Biochemist: The target is a Nudix hydrolase domain-containing protein from Candidatus Wolfebacteria. How does the starting design, a 93-residue minibinder, sit on it?

Target sequence: MTINKDLYFVAVKVFLQDQEGRLLITKDRFDAWDIPGGRLREMDFVTPLEAVIERKMLEELGESVRYDLGDPVIFMRHERDELLPSGEREKRRIFAVGYRATYRGGEIVLGGNHEQYEWVSLDTFVPERYFTGGWLRGIKEFIEKVKIS

Starting design: MSEDRVLGLIEFRDEDGNVVMMLVIRNENGREVYAIVAYDEEERPTGSSSSLMETEDLEEAERMVRKNAEKAGLDPEEVLREFREMVREARRQ

Structural biologist: The structures and binding effects here are all computed, and would take experiments to confirm. The binder's sheet meets the target segment from L83 to R89, with binder residues V6, L9, M22, V24 and L52 supplying nonpolar contact. Binder R26 forms a salt bridge with target E88, while binder E28 and E54 pair with target R89. Elsewhere, the binder's third and fourth strands and second helix gather around target F30.

Biochemist: Call the best design so far the template. What does the first trial, R26T, do to it?

Structural biologist: Computed binding goes down sharply. On strand 2, the arginine hydrogen-bonds to the backbone of target G87 as well as pairing with target E88. Threonine is uncharged and probably too short for either role, though the variant's placement is too uncertain to describe its contacts.

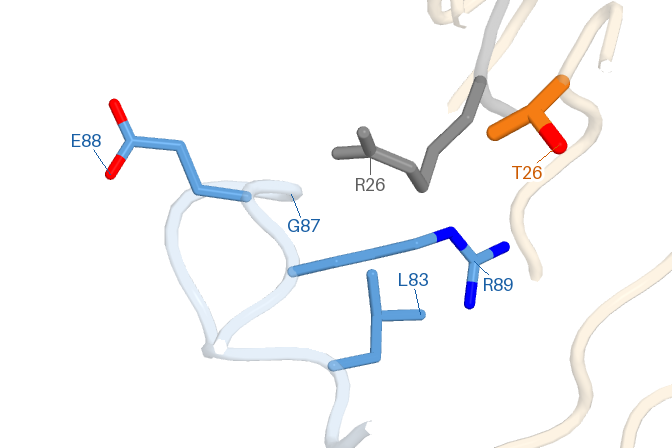
R26T near target L83, G87, E88 and R89, with the old side chain gray, the new one orange and target residues blue. Only one of the repeated predictions is pictured each time, with dashes for its possible hydrogen bonds; the discussion ignores those that don't recur across predictions.

Biochemist: What about M64K, in helix 2?

Structural biologist: Predicted affinity is about the same. Methionine rests against target F30, whereas lysine only grazes it, so this particular contact seems dispensable. The template keeps methionine.

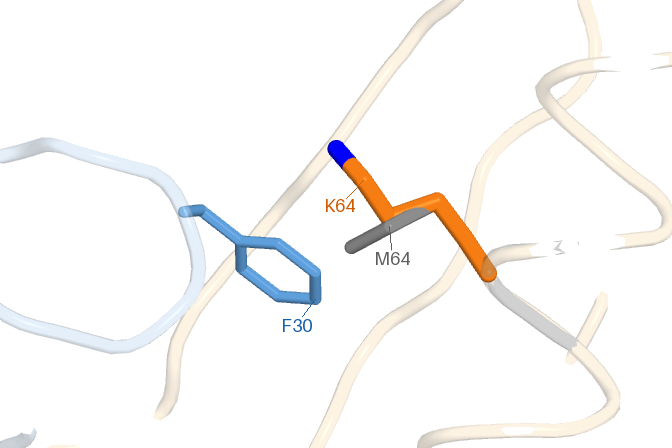
M64K beside target F30, with the old binder laid onto the new pose.

Biochemist: And S49N+L52M?

Structural biologist: The modelled interface improves, and this becomes the template. On strand 4, methionine keeps leucine's contact with target L83 and also reaches target E82, which the new loop asparagine just brushes. Binder K67 gains a salt bridge to target E115, though binder V37 leaves target L83. Methionine's flexible reach may help, but the two changes cannot be credited separately.

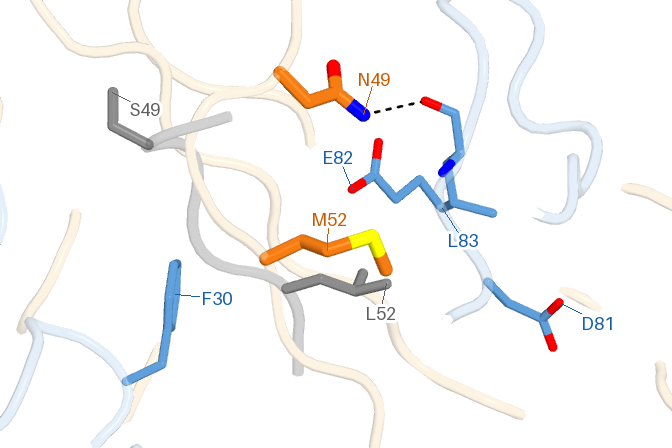
S49N+L52M with target F30, D81, E82 and L83.

Biochemist: How does V6E fare on strand 1?

Structural biologist: Predicted affinity decreases greatly. Valine lies against target G87, which glutamate hardly reaches. Binder L9 and V24 also lose contacts with target S86 and G87 respectively, and binder R26 loses its hydrogen bond. A charge here seems to unsettle the fit around this turn.

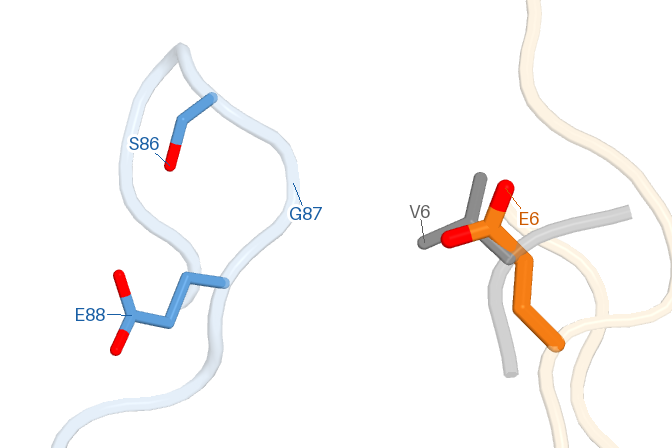
V6E beside target S86, G87 and E88.

Biochemist: What happens when M53G removes a side chain from strand 4?

Structural biologist: Computed binding goes up, and the change joins the template. Glycine gives up most of methionine's contact with target F30, and binder M52 leaves target E82, while binder E42 gains contact with target R41. Removing bulk might let the binder settle differently, but the contacts do not clearly explain the gain.

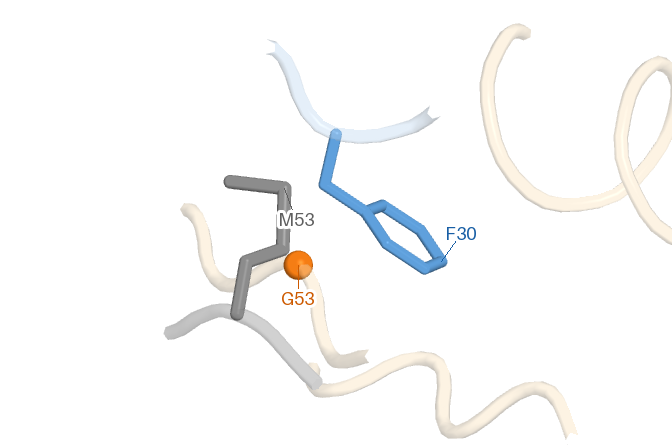
M53G next to target F30.

Biochemist: Back on strand 1, what does L9Q do?

Structural biologist: The modelled interface deteriorates. Leucine sits against target S86; glutamine instead hydrogen-bonds to the backbone of target P85. That bond apparently fails to repay the lost packing, perhaps because an amide must shed water to make it.

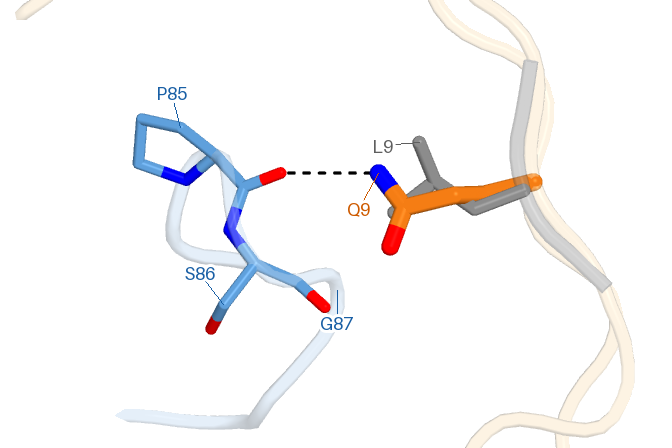
L9Q with target P85, S86 and G87.

Biochemist: And the loop change S50A?

Structural biologist: Computed binding holds roughly steady, so serine stays. Its backbone hydrogen bond to target R80 fades to a marginal contact, while binder V37 returns to target L83. The bond may be minor, or its loss offset.

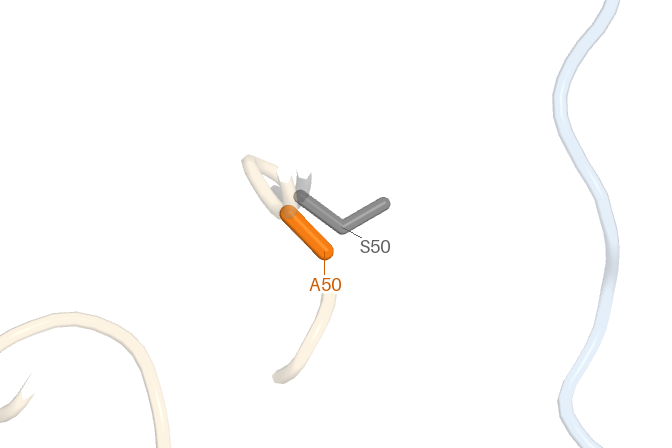
S50A, with no target residue close enough to draw.

Biochemist: What comes of S51H, on strand 4?

Structural biologist: There is no real change in predicted affinity. Histidine still lies against target F30 and N113 but lacks serine's hydrogen bond to the latter. Binder D40 bonds to that asparagine instead, possibly compensating. The template stands.

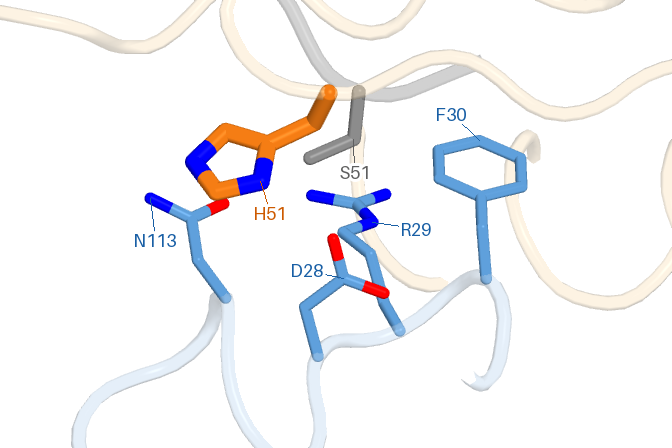
S51H among target D28, R29, F30 and N113.

Biochemist: How about E28T+V33N, on strands 2 and 3?

Structural biologist: Computed binding goes down steeply. Threonine loses glutamate's salt bridge to target R89, while binder position 33 only skims that arginine before and after. Binder R26 also stops pairing with target E88. Lost charge pairing is a plausible cause, although neither change is tested alone.

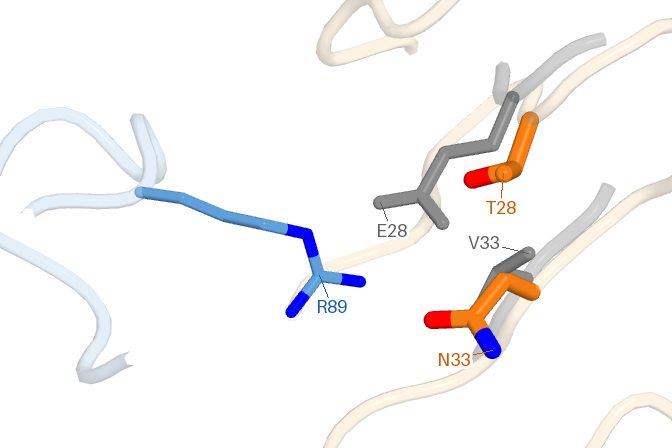
E28T+V33N near target R89.

Biochemist: What does A35V do on strand 3?

Structural biologist: The modelled interface is neither better nor worse, and alanine stays. The larger valine makes fuller contact with target L83, but binder M52 loses its own, suggesting that one nonpolar contact simply replaces another.

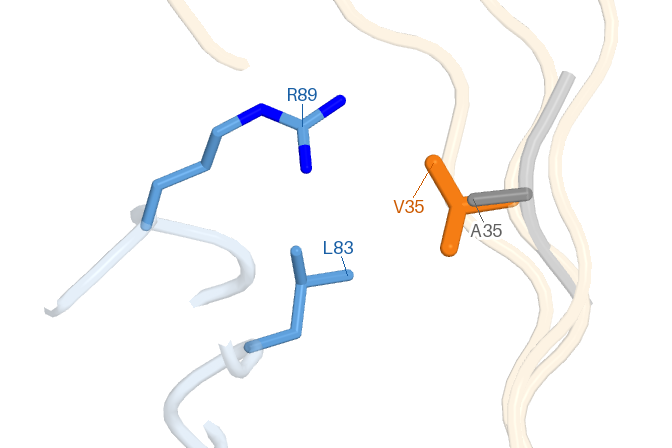
A35V with target L83 and R89.

Biochemist: And the trial of R26E+N49Q?

Structural biologist: Predicted affinity decreases drastically. Neither new side chain holds a stable contact, so the arginine's bonds to target G87 and E88 vanish, as does the hydrogen bond that binder N49 makes to target R39 in this template. The binder shifts, losing packing on target L83, P85 and S86. Removing arginine may be enough, given R26T, but the loop change could contribute.

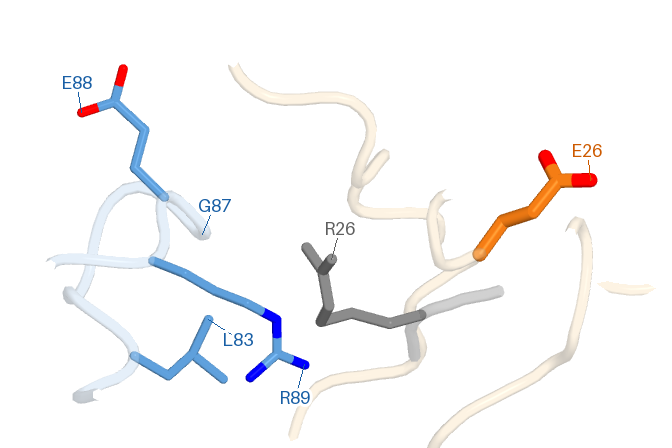
R26E near target L83, G87, E88 and R89.

Biochemist: What happens with L9F?

Structural biologist: The modelled interface deteriorates severely. Phenylalanine meets target S86 as leucine does, and binder V6 even gains contact with target E88, so the contacts leave this unexplained. Taken with L9Q, it suggests that leucine's shape matters as well as its nonpolar character.

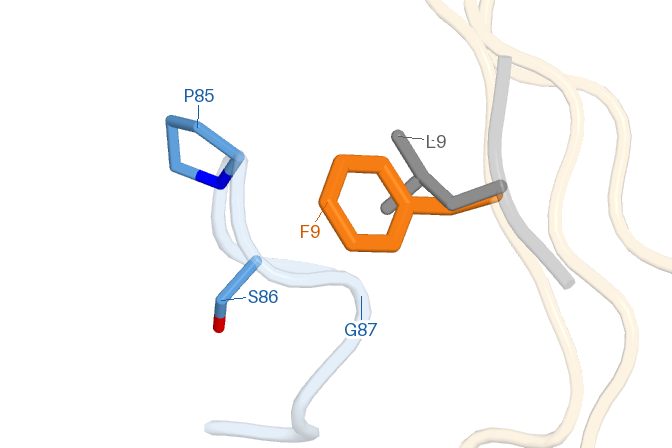
L9F beside target P85, S86 and G87.

Biochemist: In helix 2, how does N68D turn out?

Structural biologist: Computed binding goes down. Asparagine's hydrogen bond to target R29 becomes a salt bridge, and contact with target F30 persists, but binder A38 loses touch with target R29. Placing a charge against the aromatic ring may cost more than the pairing returns.

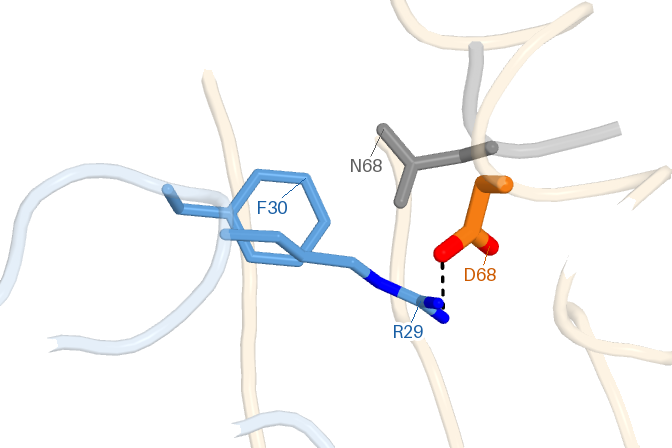
N68D with target R29 and F30.

Biochemist: What about S51F?

Structural biologist: Predicted affinity stays about level. The ring adds contact with target D28 and R29 and retains target F30 and N113, while binder D40 again takes over the hydrogen bond. As with histidine, bulk seems tolerated without benefit, and the template keeps serine.

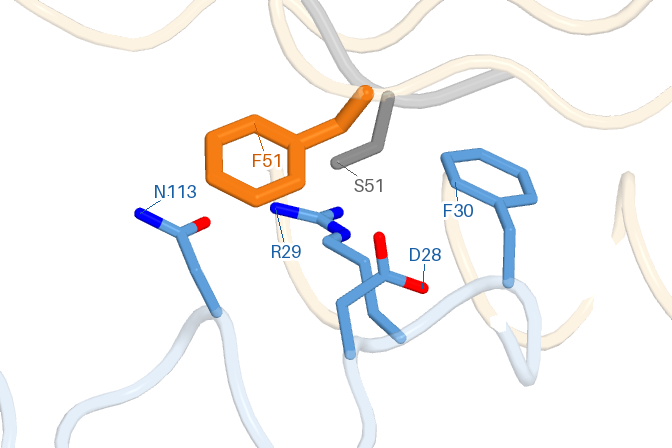
S51F among target D28, R29, F30 and N113.

Biochemist: And D40Q, in a binder loop?

Structural biologist: Computed binding is essentially unchanged, as is the template. Glutamine settles against target N113, which aspartate scarcely meets, but binder S50 loses its backbone hydrogen bond to target R80. Neither difference may matter much.

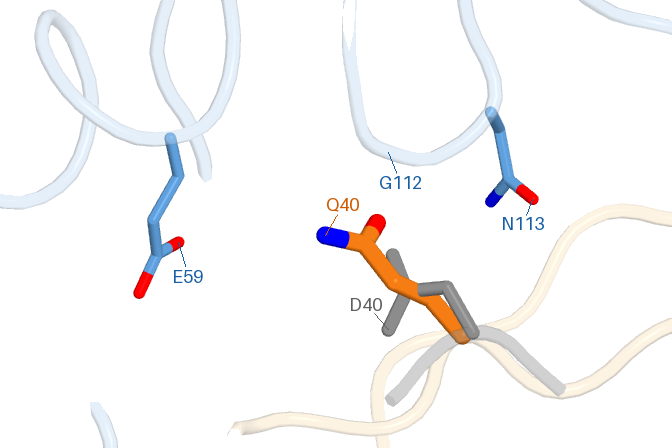
D40Q near target E59, G112 and N113.

Biochemist: What does E42Y do in helix 1?

Structural biologist: The modelled interface comes out much the same, so glutamate stays. It forms salt bridges with target R55 and K56 but lies near the like charge of target E59. Tyrosine gives up the bridges and rests against that acid, while binder E43 pairs with target K56. Less repulsion and a substitute bridge may balance the loss.

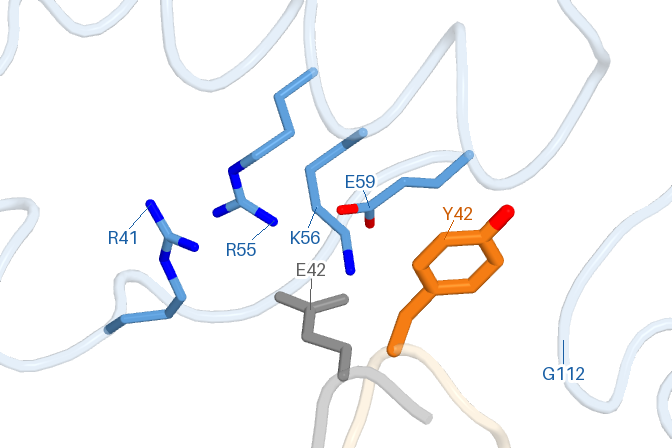
E42Y with target R41, R55, K56 and E59.

Biochemist: How does V24F+E28A fare on strand 2?

Structural biologist: There is a large decrease in predicted affinity. Phenylalanine keeps valine's contacts with target L83 and G87, but alanine cannot pair with target R89. Binder R26 loses its bridge to target E88, and binder L9 leaves target S86. The resemblance to E28T+V33N points toward the missing glutamate, though the ring's bulk may also matter.

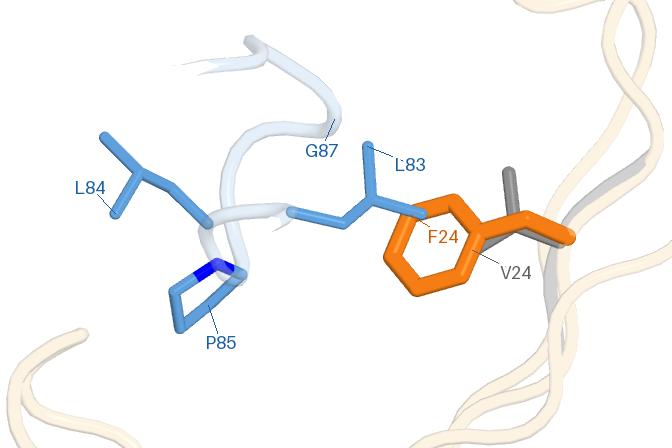
V24F beside target L83, L84, P85 and G87.

Biochemist: And N68L?

Structural biologist: The modelled interface deteriorates. Leucine lies against target R29 and F30 but cannot make asparagine's hydrogen bond, and binder K71 loses contact with target R29. Since aspartate also does worse, this site seems to prefer a neutral, polar side chain.

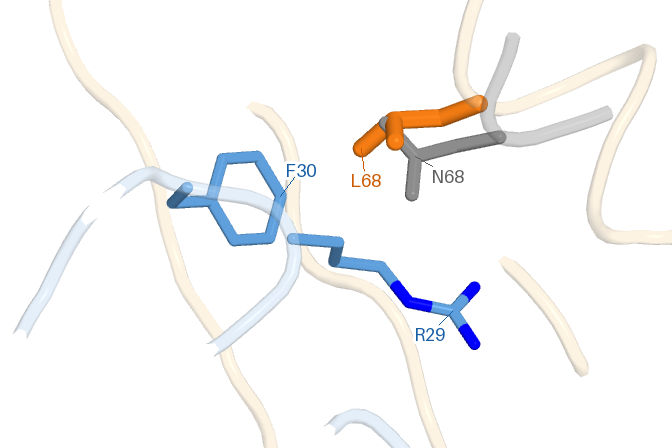
N68L next to target R29 and F30.

Biochemist: Which design is best overall?

Structural biologist: The template carrying S49N+L52M+M53G, whose predicted affinity is far above that of the start and whose interface is modelled with confidence.

Final design: MSEDRVLGLIEFRDEDGNVVMMLVIRNENGREVYAIVAYDEEERPTGSNSSMGETEDLEEAERMVRKNAEKAGLDPEEVLREFREMVREARRQ

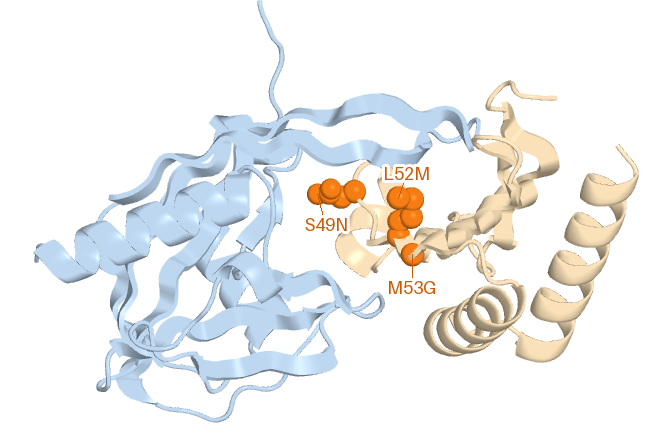
The whole final complex, with the target pale blue, the binder pale orange and side chains that differ from the start as orange spheres.

Biochemist: So what does this target want from a binder?

Structural biologist: The predictions favor a close fit around the target's L83 to R89 segment. On the binder, that means aliphatic side chains at V6 and L9, arginine at 26 to engage target G87 and E88, and probably an acid at 28 facing target R89. Binder M22 and V24 complete that patch, though neither is tested alone.

Around target R29 and F30, they favor a neutral amide at binder position 68 and glycine over methionine at 53. Binder N49 and M52 are favored as a pair, while binder positions 35, 40, 42, 50, 51 and 64 tolerate the changes tried without gain.

In the binder, they argue against an acid at 6, glutamine or phenylalanine at 9, aspartate or leucine at 68, and giving up the charge pairs made by strand 2.